# Fitting a nanobody to a helical Fusarium protein

The target is a protein, or one domain of it, encoded on chromosome 2 in the Fusarium sambucinum species complex: MPYLGMRVRLQQARDAFLSAQKDWNDAKDRLTSLQASLNEKQTLADDISSGRQLKSTPYKAKMLEVEIQGLNRSIAAAERGIIQHRGRMDAAEAIFNQLEGLKILDTMPGM

The starting binder is a nanobody, numbered sequentially along its chain: EVQLVESGGGVVQPGGSLRLSCVASRISVSNSLMAWYRQTPGNQRDWLATIFRLGETDYADSVKGRFTVSRDNAKNTVYLQMNSLRPEDTALYYCRDLLNPYWGQGTLVTVSS

Folding the sequences together gives this model.
Amino acid sequence: MPYLGMRVRLQQARDAFLSAQKDWNDAKDRLTSLQASLNEKQTLADDISSGRQLKSTPYKAKMLEVEIQGLNRSIAAAERGIIQHRGRMDAAEAIFNQLEGLKILDTMPGM
Amino acid sequence: EVQLVESGGGVVQPGGSLRLSCVASRISVSNSLMAWYRQTPGNQRDWLATIFRLGETDYADSVKGRFTVSRDNAKNTVYLQMNSLRPEDTALYYCRDLLNPYWGQGTLVTVSS
Repeated sequence: MPYLGMRVRLQQARDAFLSAQKDWNDAKDRLTSLQASLNEKQTLADDISSGRQLKSTPYKAKMLEVEIQGLNRSIAAAERGIIQHRGRMDAAEAIFNQLEGLKILDTMPGM
Repeated sequence: EVQLVESGGGVVQPGGSLRLSCVASRISVSNSLMAWYRQTPGNQRDWLATIFRLGETDYADSVKGRFTVSRDNAKNTVYLQMNSLRPEDTALYYCRDLLNPYWGQGTLVTVSS
């Protein structure tokens, strides 16, 4: 029973790591997409302020500022998500490594 | 492949200061989420500080007010300024890109009288 329980606990730690890794990768992909959107909007804003965009209006410029502020908030949220999921990966890896050490000791012949 | 090279560790007396450096390659520190960790023997790595892409910083309670994370984008380098060092700060210190699953070798800080 202790040996079988150890095997189940190792699998649970591995599954937790893989789940956290998927969430971490998904959050990274979201951050990349948000960064691309921000870069596009910031380039347009720079063109407006420098006079390179002749079709802009005060209303369109204001709406662009609102969009940029929203993207910055979404980027901050994605960064906090990355931190959270990285922490979940680290915690699961630590548990797995501890259990791997105990499994080796528990499975030695004559034990 | 991403490489992070920590340096600046050494031996200091209690109350002393050190500045650690982390030089990155294959990534831009200004476009990543950079953090410092430390590890003592037999223990897990502890988070110390994070510098966000827009420059905001956050710290663990155990180092807040004593440690400062910063970066120099032109040198692609992240720093950890450690002041008022204590014997319990003795550890192997790691720089990490939180978008990267790997750990480097770290730089050793020893605080002893």

All structures and binding effects here are inferred by computation, not observed.

## CDR3 and the target around R86

Is R96→H + P101→N expected to keep, gain or lose binding? In the binder's CDR3, R96 forms a salt bridge with target D90 and lies against the like-charged R86, while P101 rests on target W24.

It is likely to lose binding, so the starting design remains the baseline. N101 still meets W24, but H96 only grazes R86. Losing the salt bridge is a plausible cause, though the mutations are not tested separately.

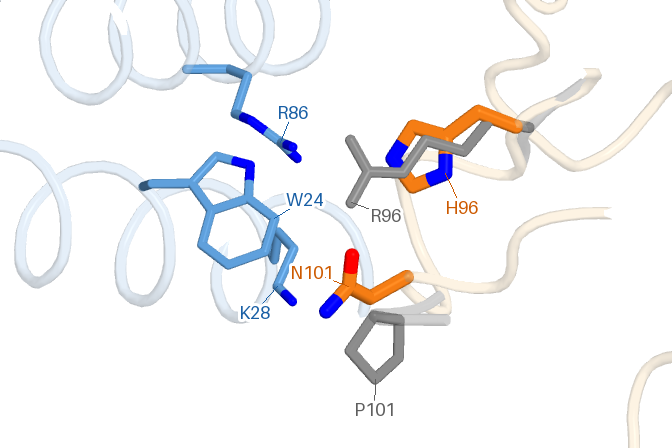
R96→H + P101→N near target W24, K28 and R86, with the old binder laid onto the new pose, old side chains gray, new ones orange and target residues blue. Throughout, dashed lines are the polar contacts of just the one model drawn; the text follows the consensus of the predictions, so the two can differ.

Can L98→Y out-bind the baseline? Binder L98 touches target R86 and makes a backbone hydrogen bond to W24.

Yes, it is predicted to, and it becomes the baseline. Y98 keeps those contacts and reaches target I83, which binder L33 releases. The broad ring may cover more of this helix.

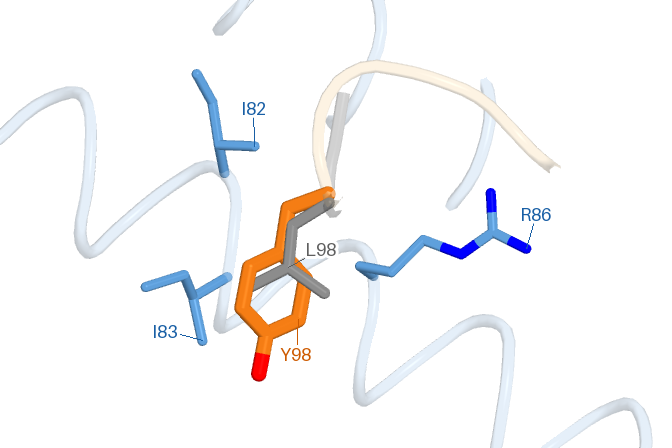
L98→Y beside target I82, I83 and R86.

Would L99→Y bind better or worse? Binder L99 nestles against target K28 and I82, with a backbone hydrogen bond to K28.

Worse, by prediction, so leucine stays. Y99 keeps the hydrogen bond and I82 but trades packing against K28 for target L31. The ring may suit this space less well than a compact, branched chain.

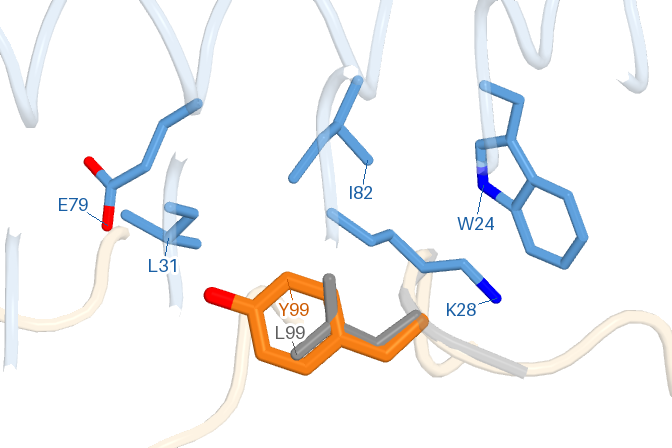
L99→Y among target W24, K28, L31, E79 and I82.

After T50→I + Y98→E, how well should the nanobody bind? T50, in CDR2, just brushes target I83, while Y98 covers I83 and R86.

Probably about as well as before, and the baseline stands. I50 and E98 both meet I83, but binder F52 loses it, and E98 forms no salt bridge with R86. Gains and losses may cancel.

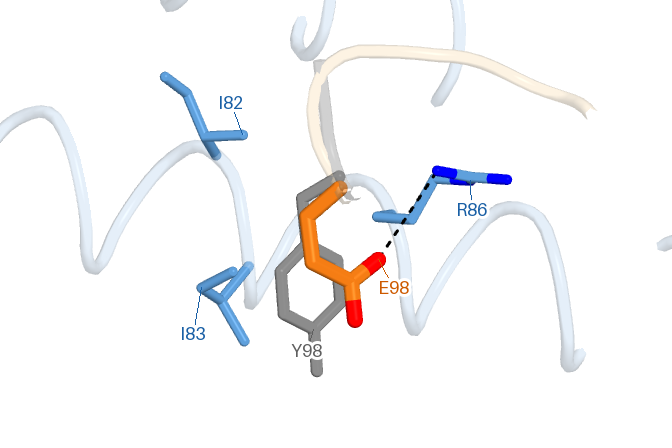
Y98→E beside target I82, I83 and R86.

## CDR2 and target E79

Does F52→Y + L54→V improve predicted binding? Binder F52 lies across target E79, R80 and I83, and L54 skims N72.

No, it stays about the same, and neither mutation is kept. Y52 holds E79 and I83, V54 has no lasting contact, and binder E56 loses its salt bridge to R80. Keeping an aromatic ring at 52 may be what matters.

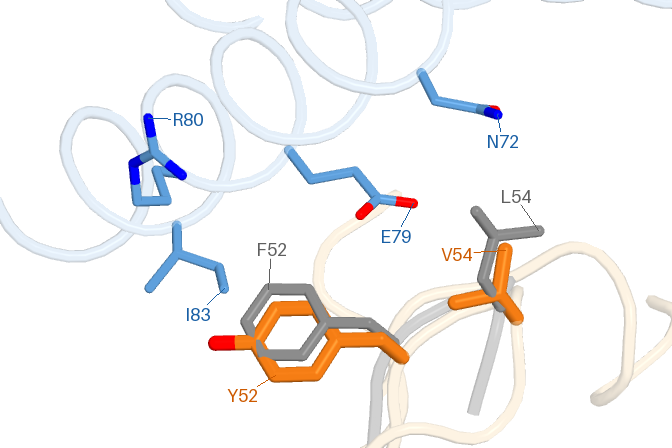
F52→Y + L54→V near target N72, E79, R80 and I83.

## CDR3 between the target's helices

Is L99→D expected to keep, gain or lose binding? Binder L99 spans target K28 and I82, on separate helices.

It is likely to lose binding and is set aside. D99 stays against K28 without forming a salt bridge and lets go of I82. A short, charged side chain probably cannot replace the hydrophobic contact.

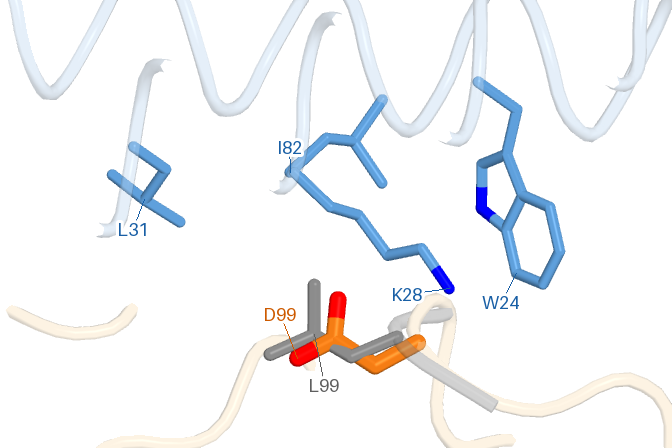
L99→D among target W24, K28, L31 and I82.

Can Y98→D out-bind the baseline? The binder's tyrosine leans on target I83 and R86.

No, it is predicted to fall far short, so Y98 stays. D98 retains only the backbone hydrogen bond to W24. Aspartate seems too short to cover I83, which the longer glutamate still reaches.

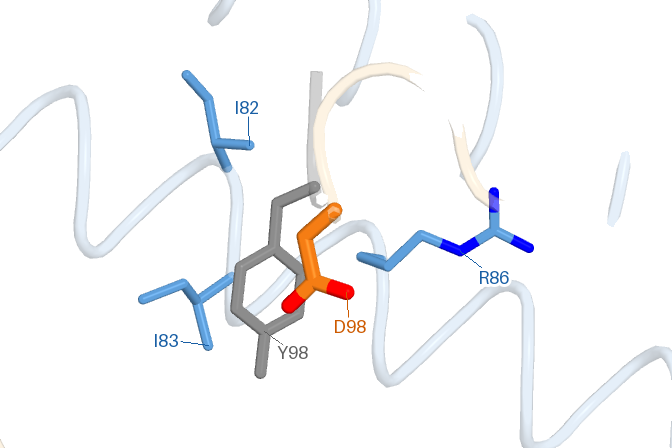
Y98→D beside target I82, I83 and R86.

## CDR1 and CDR2 around target I83

Would F52→N bind better or worse? The binder's phenylalanine sits over target E79, R80 and I83.

Predicted binding drops, and F52 stays. N52 gains a hydrogen bond to E79, but the ring's packing disappears, as does the bridge from binder E56 to R80. Since that bridge also vanishes in the Y52 variant without evident cost, the missing ring is the likelier cause.

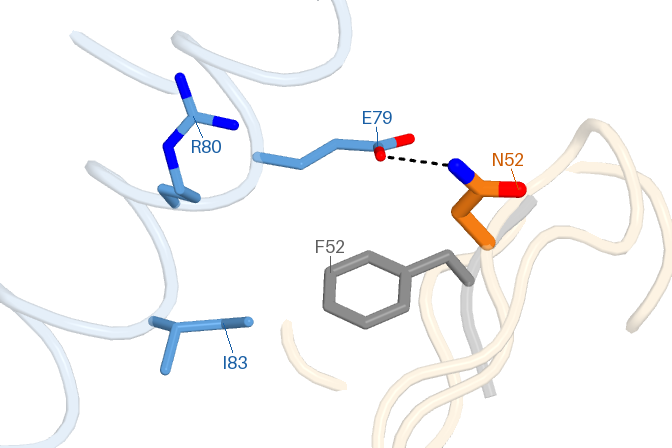
F52→N near target E79, R80 and I83.

After L33→D, how well should the nanobody bind? L33, in CDR1, presses against target E79 and I82.

Probably far less well, and the mutation is discarded. The variant cannot be placed reliably, so its contacts are unknown. A negative charge beside E79 and a hydrophobic isoleucine would plausibly be unfavorable.

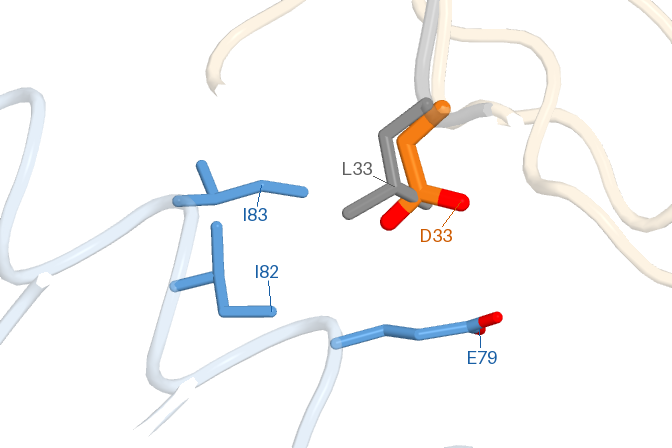
L33→D near target E79, I82 and I83, with the variant laid onto the earlier design's pose.

Does L33→R + R96→Q improve predicted binding? Binder L33 contacts target E79 and I82, and R96 pairs with D90.

No, it is far worse, and the baseline holds. Again no trustworthy pose emerges. Arginine might complement E79 in charge yet crowd the site, while glutamine cannot form a salt bridge with D90. Either mutation could be responsible.

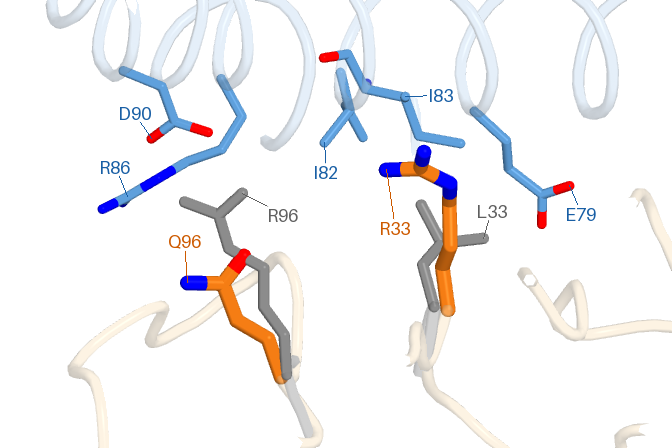
L33→R + R96→Q near target E79, I82, I83, R86 and D90, with the variant laid onto the earlier design's pose.

## The loops near target W24 and Q35

Is L99→I + P101→D expected to keep, gain or lose binding? Binder L99 fits against target K28 and I82, while P101 now only brushes W24 and R86.

It is likely to keep about the same binding, leaving the baseline unchanged. I99 holds I82 and the backbone bond but no longer packs against K28. D101 meets W24 and forms a salt bridge with R86, perhaps offsetting that loss.

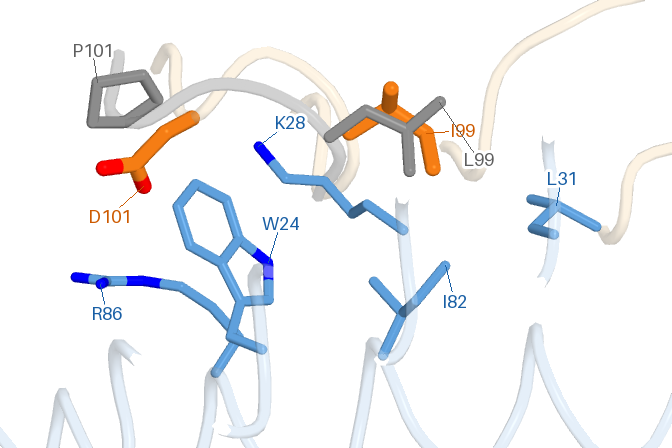
L99→I + P101→D among target W24, K28, L31, I82 and R86.

Can N31→L + N100→L out-bind the baseline? Binder N31, in CDR1, has no lasting target contact, and N100, in CDR3, grazes target W24 and R86.

Yes, it is predicted to, and both mutations join the baseline. Neither leucine adds a firm contact. Binder L33 regains target I83, and R53 hydrogen-bonds to Q35 and E79, but the same gains accompany the previous round's tie. The contacts leave this improvement unexplained.

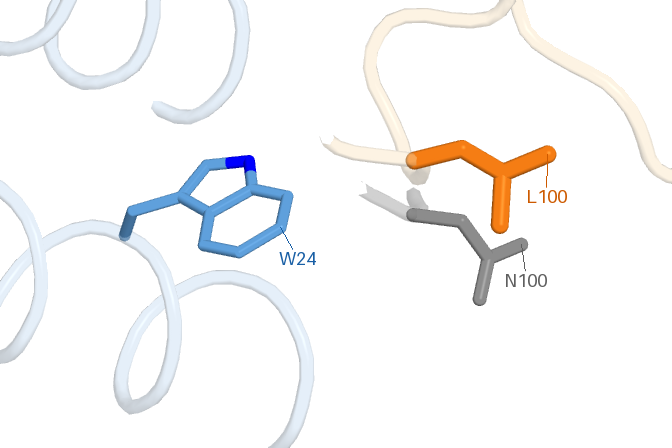
N100→L near target W24.

Would Y98→F bind better or worse? Binder Y98 still covers target I83 and R86, with its backbone bonded to W24.

Far worse, by prediction, so tyrosine stays. F98 keeps all those contacts, but binder R53 loses its hydrogen bonds to Q35 and E79 and its contact with target L31. Removing the hydroxyl may shift the pose, though local contacts do not explain so large a drop.

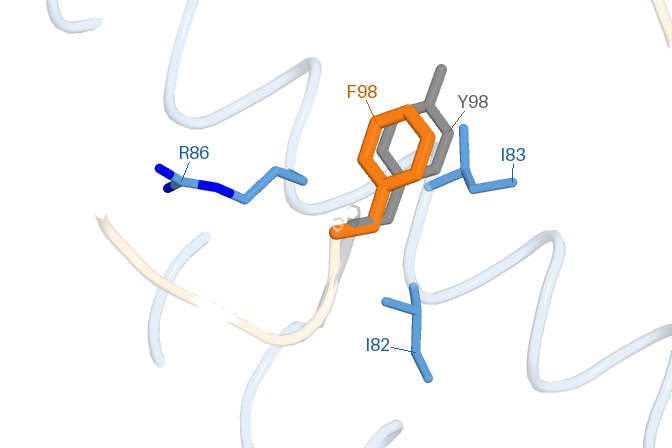
Y98→F beside target I82, I83 and R86.

After L33→V + R53→S, how well should the nanobody bind? Binder L33 touches target E79, I82 and I83. R53, in CDR2, lies against target L31 and E79 and hydrogen-bonds to Q35 and E79.

Probably better than before, and this becomes the baseline. V33 keeps E79 and I83, while S53 makes backbone and side-chain hydrogen bonds to E79. Binder L31 gains a backbone bond to target Q35, and binder L54 reaches I75. Smaller side chains may let the loops settle closer, though neither mutation can be credited alone.

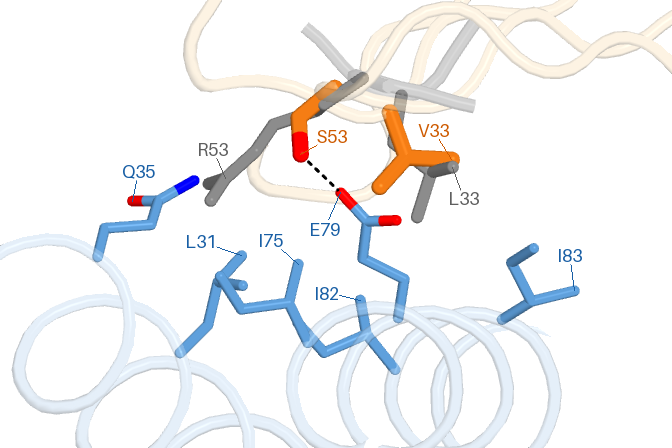
L33→V + R53→S among target L31, Q35, I75, E79, I82 and I83.

## Packing along the target's helices

Does L54→H + Y98→L improve predicted binding? Binder L54 now rests on target N72 and I75, and Y98 on I83 and R86.

No, it is far worse, and both mutations are dropped. H54 merely skims target A76 and E79, while L98 keeps I83 but loses R86. Packing thins at separate sites, and both may contribute.

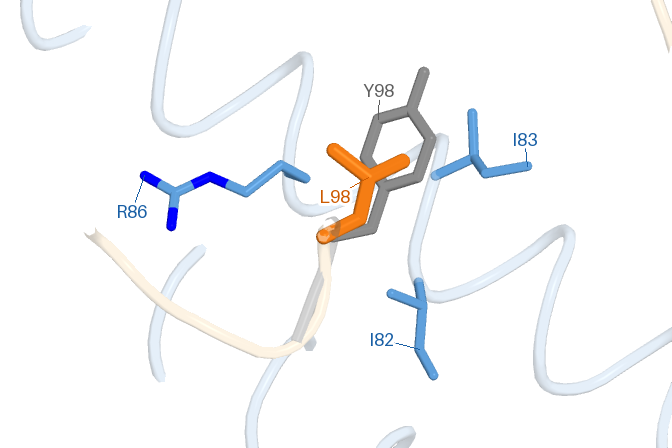
Y98→L beside target I82, I83 and R86.

Is L99→D expected to keep, gain or lose binding on this baseline? Binder L99 now touches target L31 as well as K28 and I82.

It is again likely to lose binding, so L99 stays. D99 holds only K28, giving up both hydrophobic partners. The repeat supports a need for nonpolar contact here.

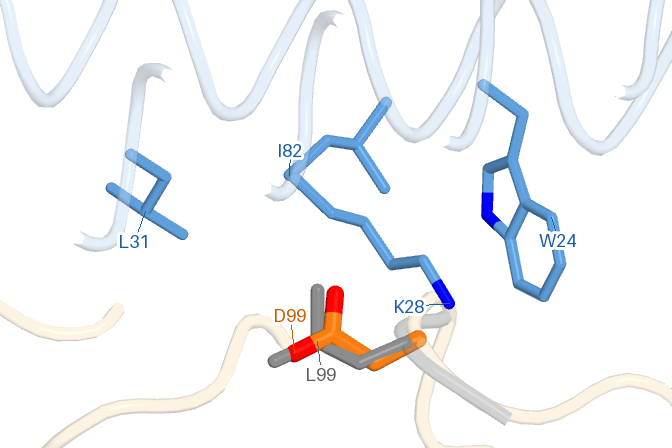
L99→D among target W24, K28, L31 and I82.

Can V33→A + T50→M out-bind the baseline? Binder V33 sits against target E79 and I83, and T50 lightly touches I83.

No, it is predicted to fall far short, and the baseline stands. No dependable pose is found. Alanine may leave a gap, or methionine may crowd I83; this round cannot tell which.

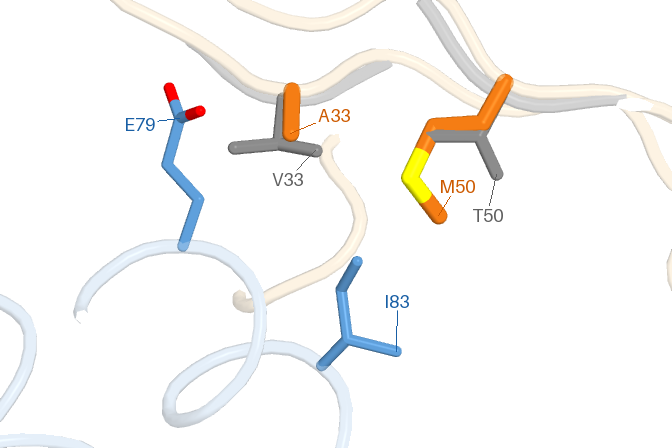
V33→A + T50→M near target E79 and I83, with the variant laid onto the earlier design's pose.

## What the target asks of a binder

The best design carries N31→L + L33→V + R53→S + L98→Y + N100→L. Its interface is modelled with confidence, and it is predicted to bind far better than the start: EVQLVESGGGVVQPGGSLRLSCVASRISVSLSVMAWYRQTPGNQRDWLATIFSLGETDYADSVKGRFTVSRDNAKNTVYLQMNSLRPEDTALYYCRDYLLPYWGQGTLVTVSS

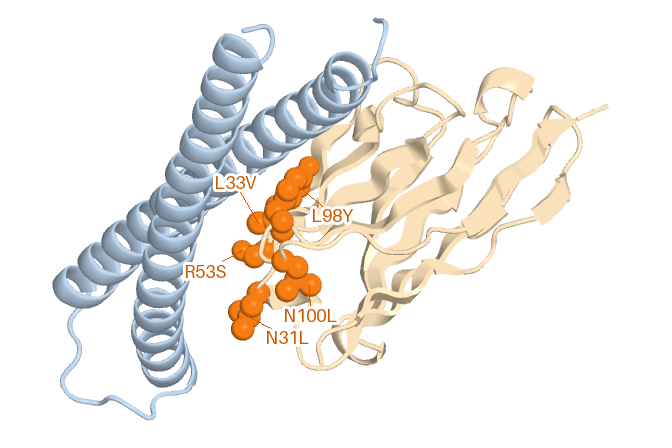
The whole final complex, with the target pale blue, the binder pale orange and side chains that differ from the start as orange spheres.

The predictions favor close packing along the target helix bearing E79, I82, I83 and R86. On the binder, that means a branched hydrophobic residue at 33, an aromatic ring at 52, tyrosine specifically at 98, and leucine or perhaps isoleucine at 99. The backbone at 98 and 99 also bonds to target W24 and K28.

Around this core, they favor binder R96 paired with target D90, a small serine at 53 bonded to E79 (tested only alongside V33), and L54 against I75. Leucines at binder 31 and 100 help as a pair, for unclear reasons.

They disfavor aspartate at binder 33, 98 or 99, even with a positive target residue nearby, along with asparagine at 52, tyrosine at 99 and phenylalanine at 98. Arginine or alanine at 33 and replacements for R96 also look risky, though each is tested only with another mutation.